Engineer: The target is a transpeptidase from Alphaproteobacteria: MDENILVNRSGWLCFKNKYFKCSIGSAGLSKCKHEGDKTTPVGTFKLRNGLYRADRIPKPISVIEFNKINENDGWCDDPKDILYNKRVSLPCAASHELLWRKDQLYDLIVVIGFNDKPIIANRGSAVFLHIAEPNYKATRGCVAVSYENLLELLADITVETHLTISLKD

The starting design is a 79-residue minibinder: MKKFIKTIKKKSKKSKIDKKFVKELIKELKKEEGKKAIKKFLKNRKNKRIFVKSLRKAARKYGDLELFNELADALSKLL

Co-folded model of the target and the binder:
């Protein structure tokens, strides 16, 4: 039995014979991702710890540990900075995105283990598994699924579960 | 304990988990017998799915995030 989550170029996420619609990067999948190219990286990645809006939702039930998102949390996307592709505390002079959003998209995040051991400048940053918009609008490189489906997925993974993003359908 | 597990399943299917029952779940999860029985219940993927979905609905309905977080922590340790 395949224990991995499978994401394909057509915007489907499959786990243990269940298929969930997902959004991927607007530029599709890439084996050669770079910062800002709007692609979702091809490969097999570990799932790291997650983050959640503890003011909005309960902590997910999962083998993955979840930490709360604070108002001053960012994620560094500056390829020149020593903190590239890491969570940072704001204010921060380096380029970053904000994790404390007004919409619901980052109410629940799982960090995908892309370009993080080791971190290589300009290979891409902030690749998350997060909540999709209702219309499944393409992302800037993240993988997004509905909140309900993300919760179901997270309750069903194991410590051995990896995320495979593949050009194969 | 068999009766309690049947109640978990019944309430999950009917979406009738309330805060009182969540407190009962937390109490049983502090006991070794309760941990073992609930862990066995959760090994069945269908049971886990309906239970987790029902808890999410209850948390949204009642809004007591601290209570539901305590339950989530206890349950996550059984996975």
């Amino acid at each position: 039995m395949d224990e991995n989550i499978l994401v394909n170029r057509s915007g489907w996420l499959c786990f243990k014979n269940k298929y969930f619609k997902c959004s991927i990067g607007s530029a599709g999948l890439s084996k050669c991702k770079h910062e800002g190219d709007k692609t979702t990286p091809v490969g097999t990645f570990k799932l790291r710890n997650g983050l959640y809006r503890a003011d909005r939702i309960p902590k997910p039930i999962s083998v993955i540990e979840f930490n709360k998102i604070n108002e001053n949390d960012g994620w560094c996307d500056d390829p020149k900075d020593i903190l590239y592709n890491k969570r940072v505390s704001l204010p921060c002079a380096a380029s970053h995105e904000l994790l404390w959003r007004k919409d619901q998209l980052y109410d629940l995040i799982v960090v995908i283990g892309f370009n993080d051991k080791p971190i290589i400048a300009n290979r891409g940053s902030a690749v998350f598994l997060h909540i999709a918009e209702p219309n499944y609008k393409a992302t800037r490189g993240c993988v997004a699924v509905s909140y309900e489906n993300l919760l179901e997925l997270l309750a069903d993974i194991t410590v051995e579960t990896h995320l495979t993003i593949s050009l194969k359908d | 304990m068999k009766k309690f597990i049947k109640t978990i399943k019944k309430k999950s299917k009917k979406s009738k988990i309330d805060k009182k029952f969540v407190k009962e779940l937390i109490k049983e999860l502090k006991k070794e017998e309760g941990k073992k029985a609930i862990k066995k219940f959760l090994k069945n993927r269908k049971n886990k799915r309906i239970f987790v979905k029902s808890l999410r609905k209850a948390a949204r309905k009642y809004g007591d995030l601290e209570l539901f977080n305590e339950l989530a922590d206890a349950l996550s340790k059984l996975l």

Where do they meet?

Analyst: The binder's fourth helix lies mainly against a target helix carrying E148, L151, E152, A155 and D156. Its fifth helix and tail follow a target loop from D55 to S62. All structures and binding effects here are computed, not measured.

Engineer: The starting design is our baseline. What does R45K, in the fourth helix, do?

Analyst: Computed binding goes down sharply. R45 forms a salt bridge with target D156 and lies against target K16, while the lysine variant has no reliable placement. The charge is unchanged, so arginine's reach or broad guanidinium group probably matters.

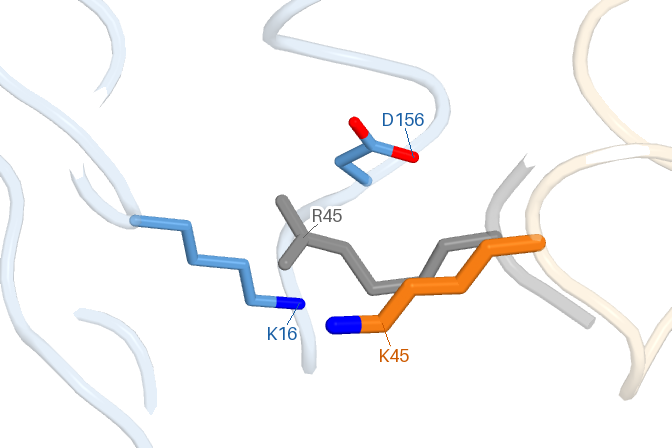
R45K beside target K16 and D156, with the old side chain gray, the new one orange and target residues blue. In every panel, a dashed line is a polar contact in that particular model; some don't hold up in repeat predictions, and the text doesn't count them.

Engineer: And L79A, at the binder's tip?

Analyst: It ranks far worse. L79 rests on target I61 and S62, and with alanine the complex becomes uncertain. A methyl group likely covers too little of that surface.

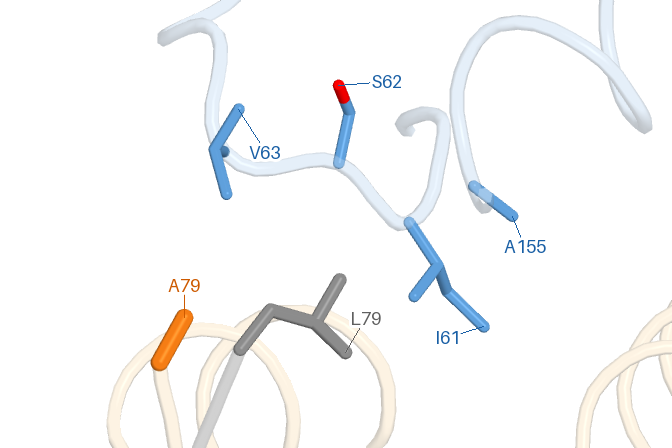
L79A, overlaid on the baseline pose, with target I61, S62, V63 and A155.

Engineer: What about A59K, in the fourth helix?

Analyst: That is predicted to diminish binding greatly. A59 sits against target P58, and no dependable arrangement emerges with lysine. A long side chain may not fit there.

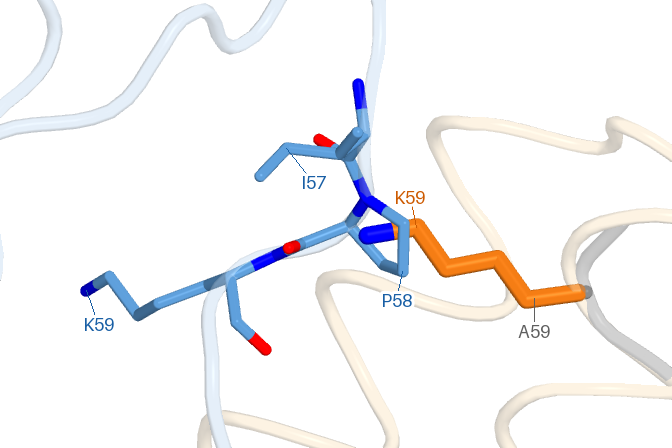
A59K, overlaid on the baseline pose, with target I57, P58 and K59.

Engineer: And A59L?

Analyst: Also computed to be very unfavorable, with the binder's position unresolved. Leucine would suit a proline ring chemically, so the two edits together suggest that space beside target P58 is the limit.

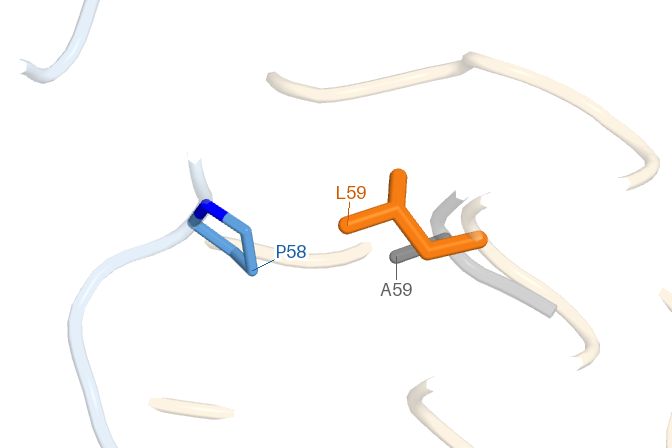
A59L with target P58.

Engineer: How does K48V, on the same helix, fare?

Analyst: It ranks worse. K48 touches target A155, hydrogen-bonds to its backbone and pairs with target D156. Valine's side chain can make neither polar interaction, which may be why the docking becomes doubtful.

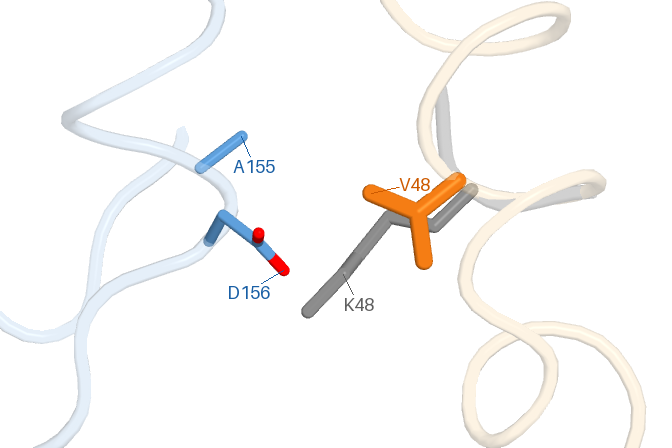
K48V, overlaid on the baseline pose, with target A155 and D156.

Engineer: What happens with A72L, in the fifth helix?

Analyst: Computed binding drops a long way. A72 lies against target K59, and the leucine variant finds no convincing fit. Extra bulk plausibly pushes the helix off the loop.

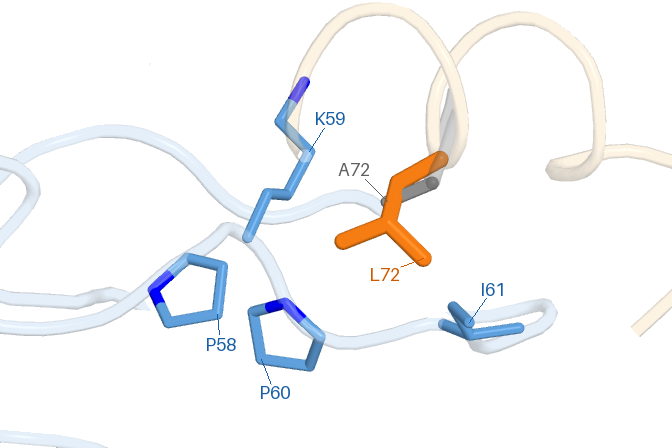
A72L, overlaid on the baseline pose, with target P58 through I61.

Engineer: Back at the tip, L79H?

Analyst: It is predicted to be very harmful, leaving the binding mode unclear. A flat, polar ring is probably a poor substitute for leucine against target I61.

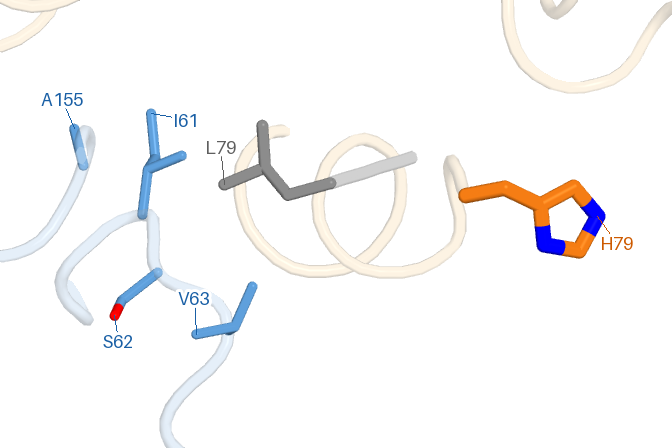
L79H, overlaid on the baseline pose, with target I61, S62, V63 and A155.

Engineer: And D73R, in the fifth helix?

Analyst: That ranks much worse. D73 forms a salt bridge with target K59. The variant cannot be placed reliably, but arginine would presumably turn that attraction into repulsion.

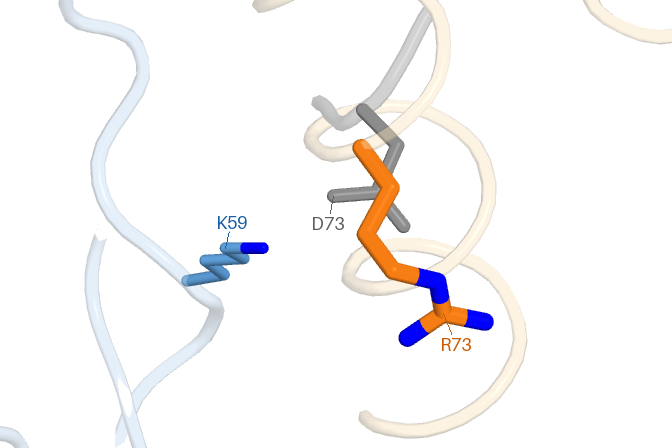
D73R with target K59.

Engineer: What does L79F do?

Analyst: Computed binding falls steeply, and the complex is ill defined. Phenylalanine is hydrophobic, so that property alone seems insufficient. With alanine and histidine also losing, the surface at target I61 and S62 appears to prefer leucine's size and branched shape.

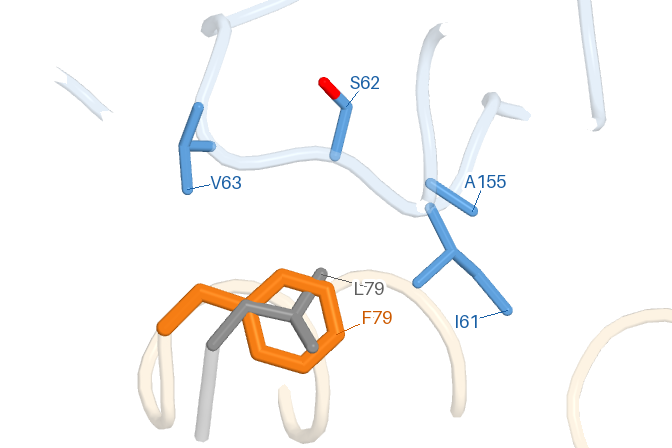
L79F with target I61, S62, V63 and A155.

Engineer: How about R49D, in the fourth helix?

Analyst: It is computed to be strongly unfavorable. R49 lies on target E152 and pairs with its charge, though positive target K18 is also close. Aspartate gives no trustworthy arrangement. Facing the glutamate with an acid likely costs more than relieving the repulsion from K18 gains.

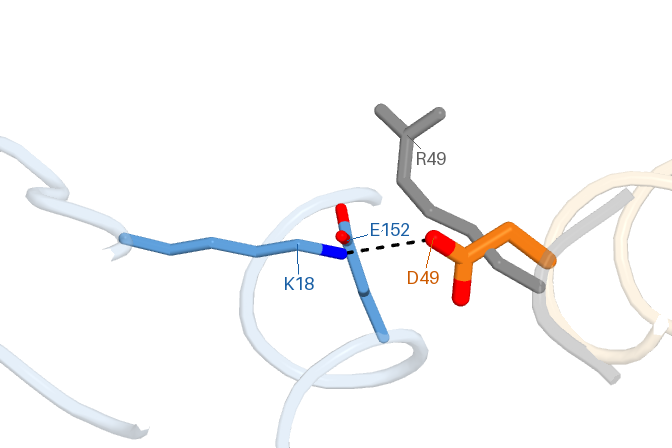
R49D with target K18 and E152.

Engineer: And K48M?

Analyst: The edit is predicted to diminish binding severely, with no settled placement. Methionine roughly keeps lysine's length but lacks its ammonium group. Together with valine, this suggests that target A155 and D156 call for a charged hydrogen-bond donor.

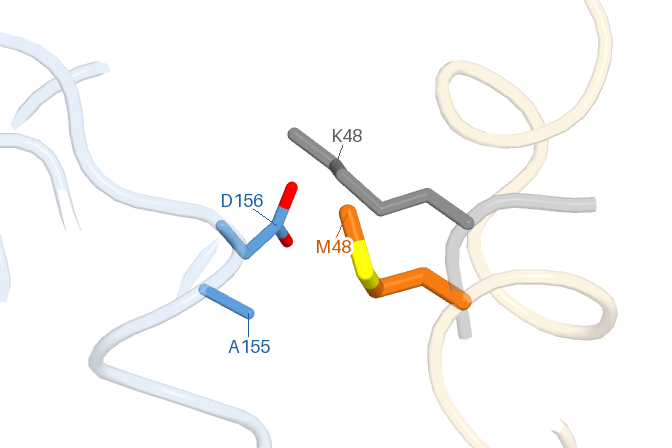
K48M with target A155 and D156.

Engineer: What about L65F, in the fifth helix?

Analyst: Computed binding goes up substantially. L65 touches target D55, R56, I57 and P58. Phenylalanine gives up D55 but keeps the others, and binder N69 now also leans on target K59. The contacts alone hardly explain so large a gain, though a flat ring may sit better on this stretch of loop. L65F joins the baseline.

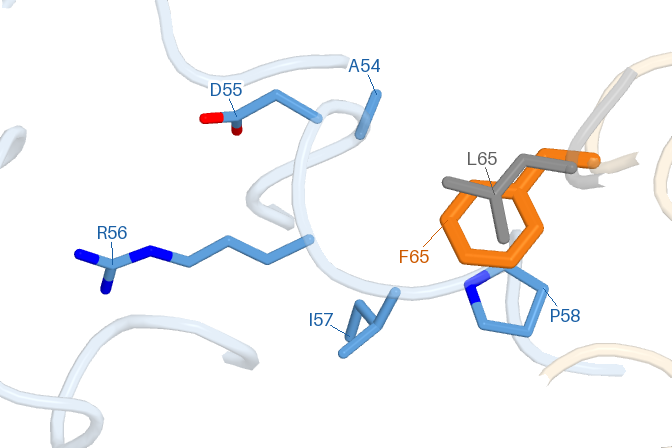
L65F with target A54 through P58.

Engineer: On that baseline, what does R56V in the binder's fourth helix do?

Analyst: It ranks better. The arginine touches target Y147 and L151 and forms a salt bridge with target E148. Valine loses the bridge, keeps Y147 and L151, and adds target P58. Binder R45 is also no longer close to the like charge of target K16. Nonpolar contact seems worth more here than the ion pair, and valine is carried forward.

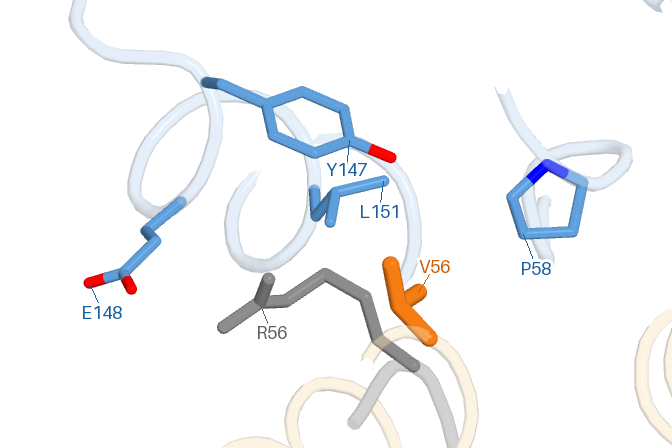
R56V with target P58, Y147, E148 and L151.

Engineer: And V56Y, at the same position?

Analyst: It is predicted to boost binding further. Tyrosine keeps target P58 and L151, leaves Y147, and reaches P60 and I61, hydrogen-bonding to the I61 backbone. Binder V52 also meets target I61.

There are costs. Binder R45 loses a hydrogen bond to the backbone of target K16 and nears its charge again. Binder K48 no longer rests on target A155, and binder K53 loses a salt bridge with target E148. A ring spanning the target's helix and loop, with a hydroxyl to anchor it, probably outweighs these. Y56 enters the baseline.

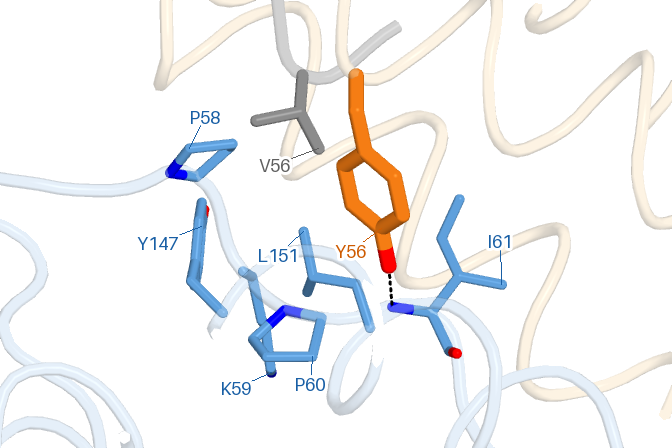
V56Y with target P58 through I61, Y147 and L151.

Engineer: How does S76E, in the fifth helix, turn out?

Analyst: It ranks far worse. S76 hydrogen-bonds to the backbone of target S62, and glutamate trades that for a salt bridge with target K59. Elsewhere, binder K48 loses its bridge to target D156, binder R49 comes off target E152, and binder A72 leaves target I61. The longer side chain may shift the whole binder, so serine stays.

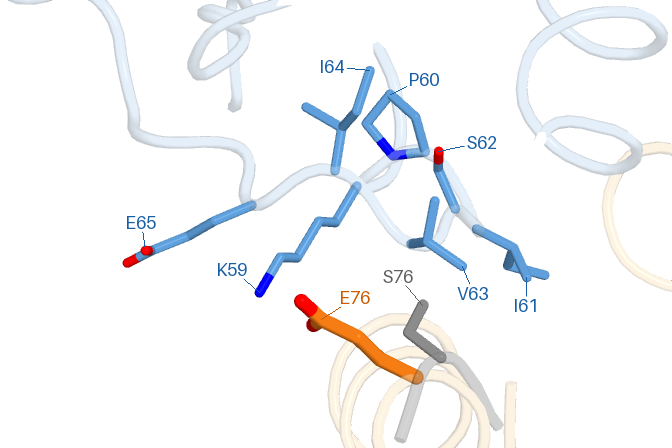
S76E with target K59 through E65.

Engineer: Which design is best overall?

Analyst: The one carrying L65F and R56Y, which ranks far better than the start and has a confidently predicted interface: MKKFIKTIKKKSKKSKIDKKFVKELIKELKKEEGKKAIKKFLKNRKNKRIFVKSLYKAARKYGDFELFNELADALSKLL

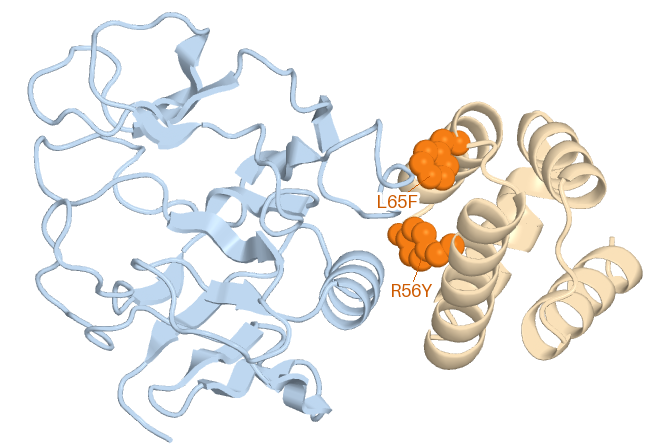
The final complex, with the target pale blue, the binder pale orange and side chains that differ from the start as orange spheres.

Engineer: So what does this target want from a binder?

Analyst: The predictions favor aromatic side chains on the target loop: phenylalanine at binder position 65 against target R56, I57 and P58, and tyrosine at 56 linking target L151 with P58, P60 and I61. Leucine suits position 79, beside target I61 and S62. Binder V52 and L75 also cover I61, although neither is tested by an edit.

Toward target E152 and D156, they favor positive residues, namely binder R45, K48 and R49. Along the loop, they favor aspartate at 73 for target K59, serine at 76 for the target S62 backbone, and small side chains at 59 and 72.

They argue against adding bulk at those alanines, removing or reversing the charges at 48, 49 and 73, and even swapping arginine for lysine at 45. A salt bridge is no guarantee either: computed binding goes up when one is traded for nonpolar contact at 56, and down when one replaces the backbone hydrogen bond at 76.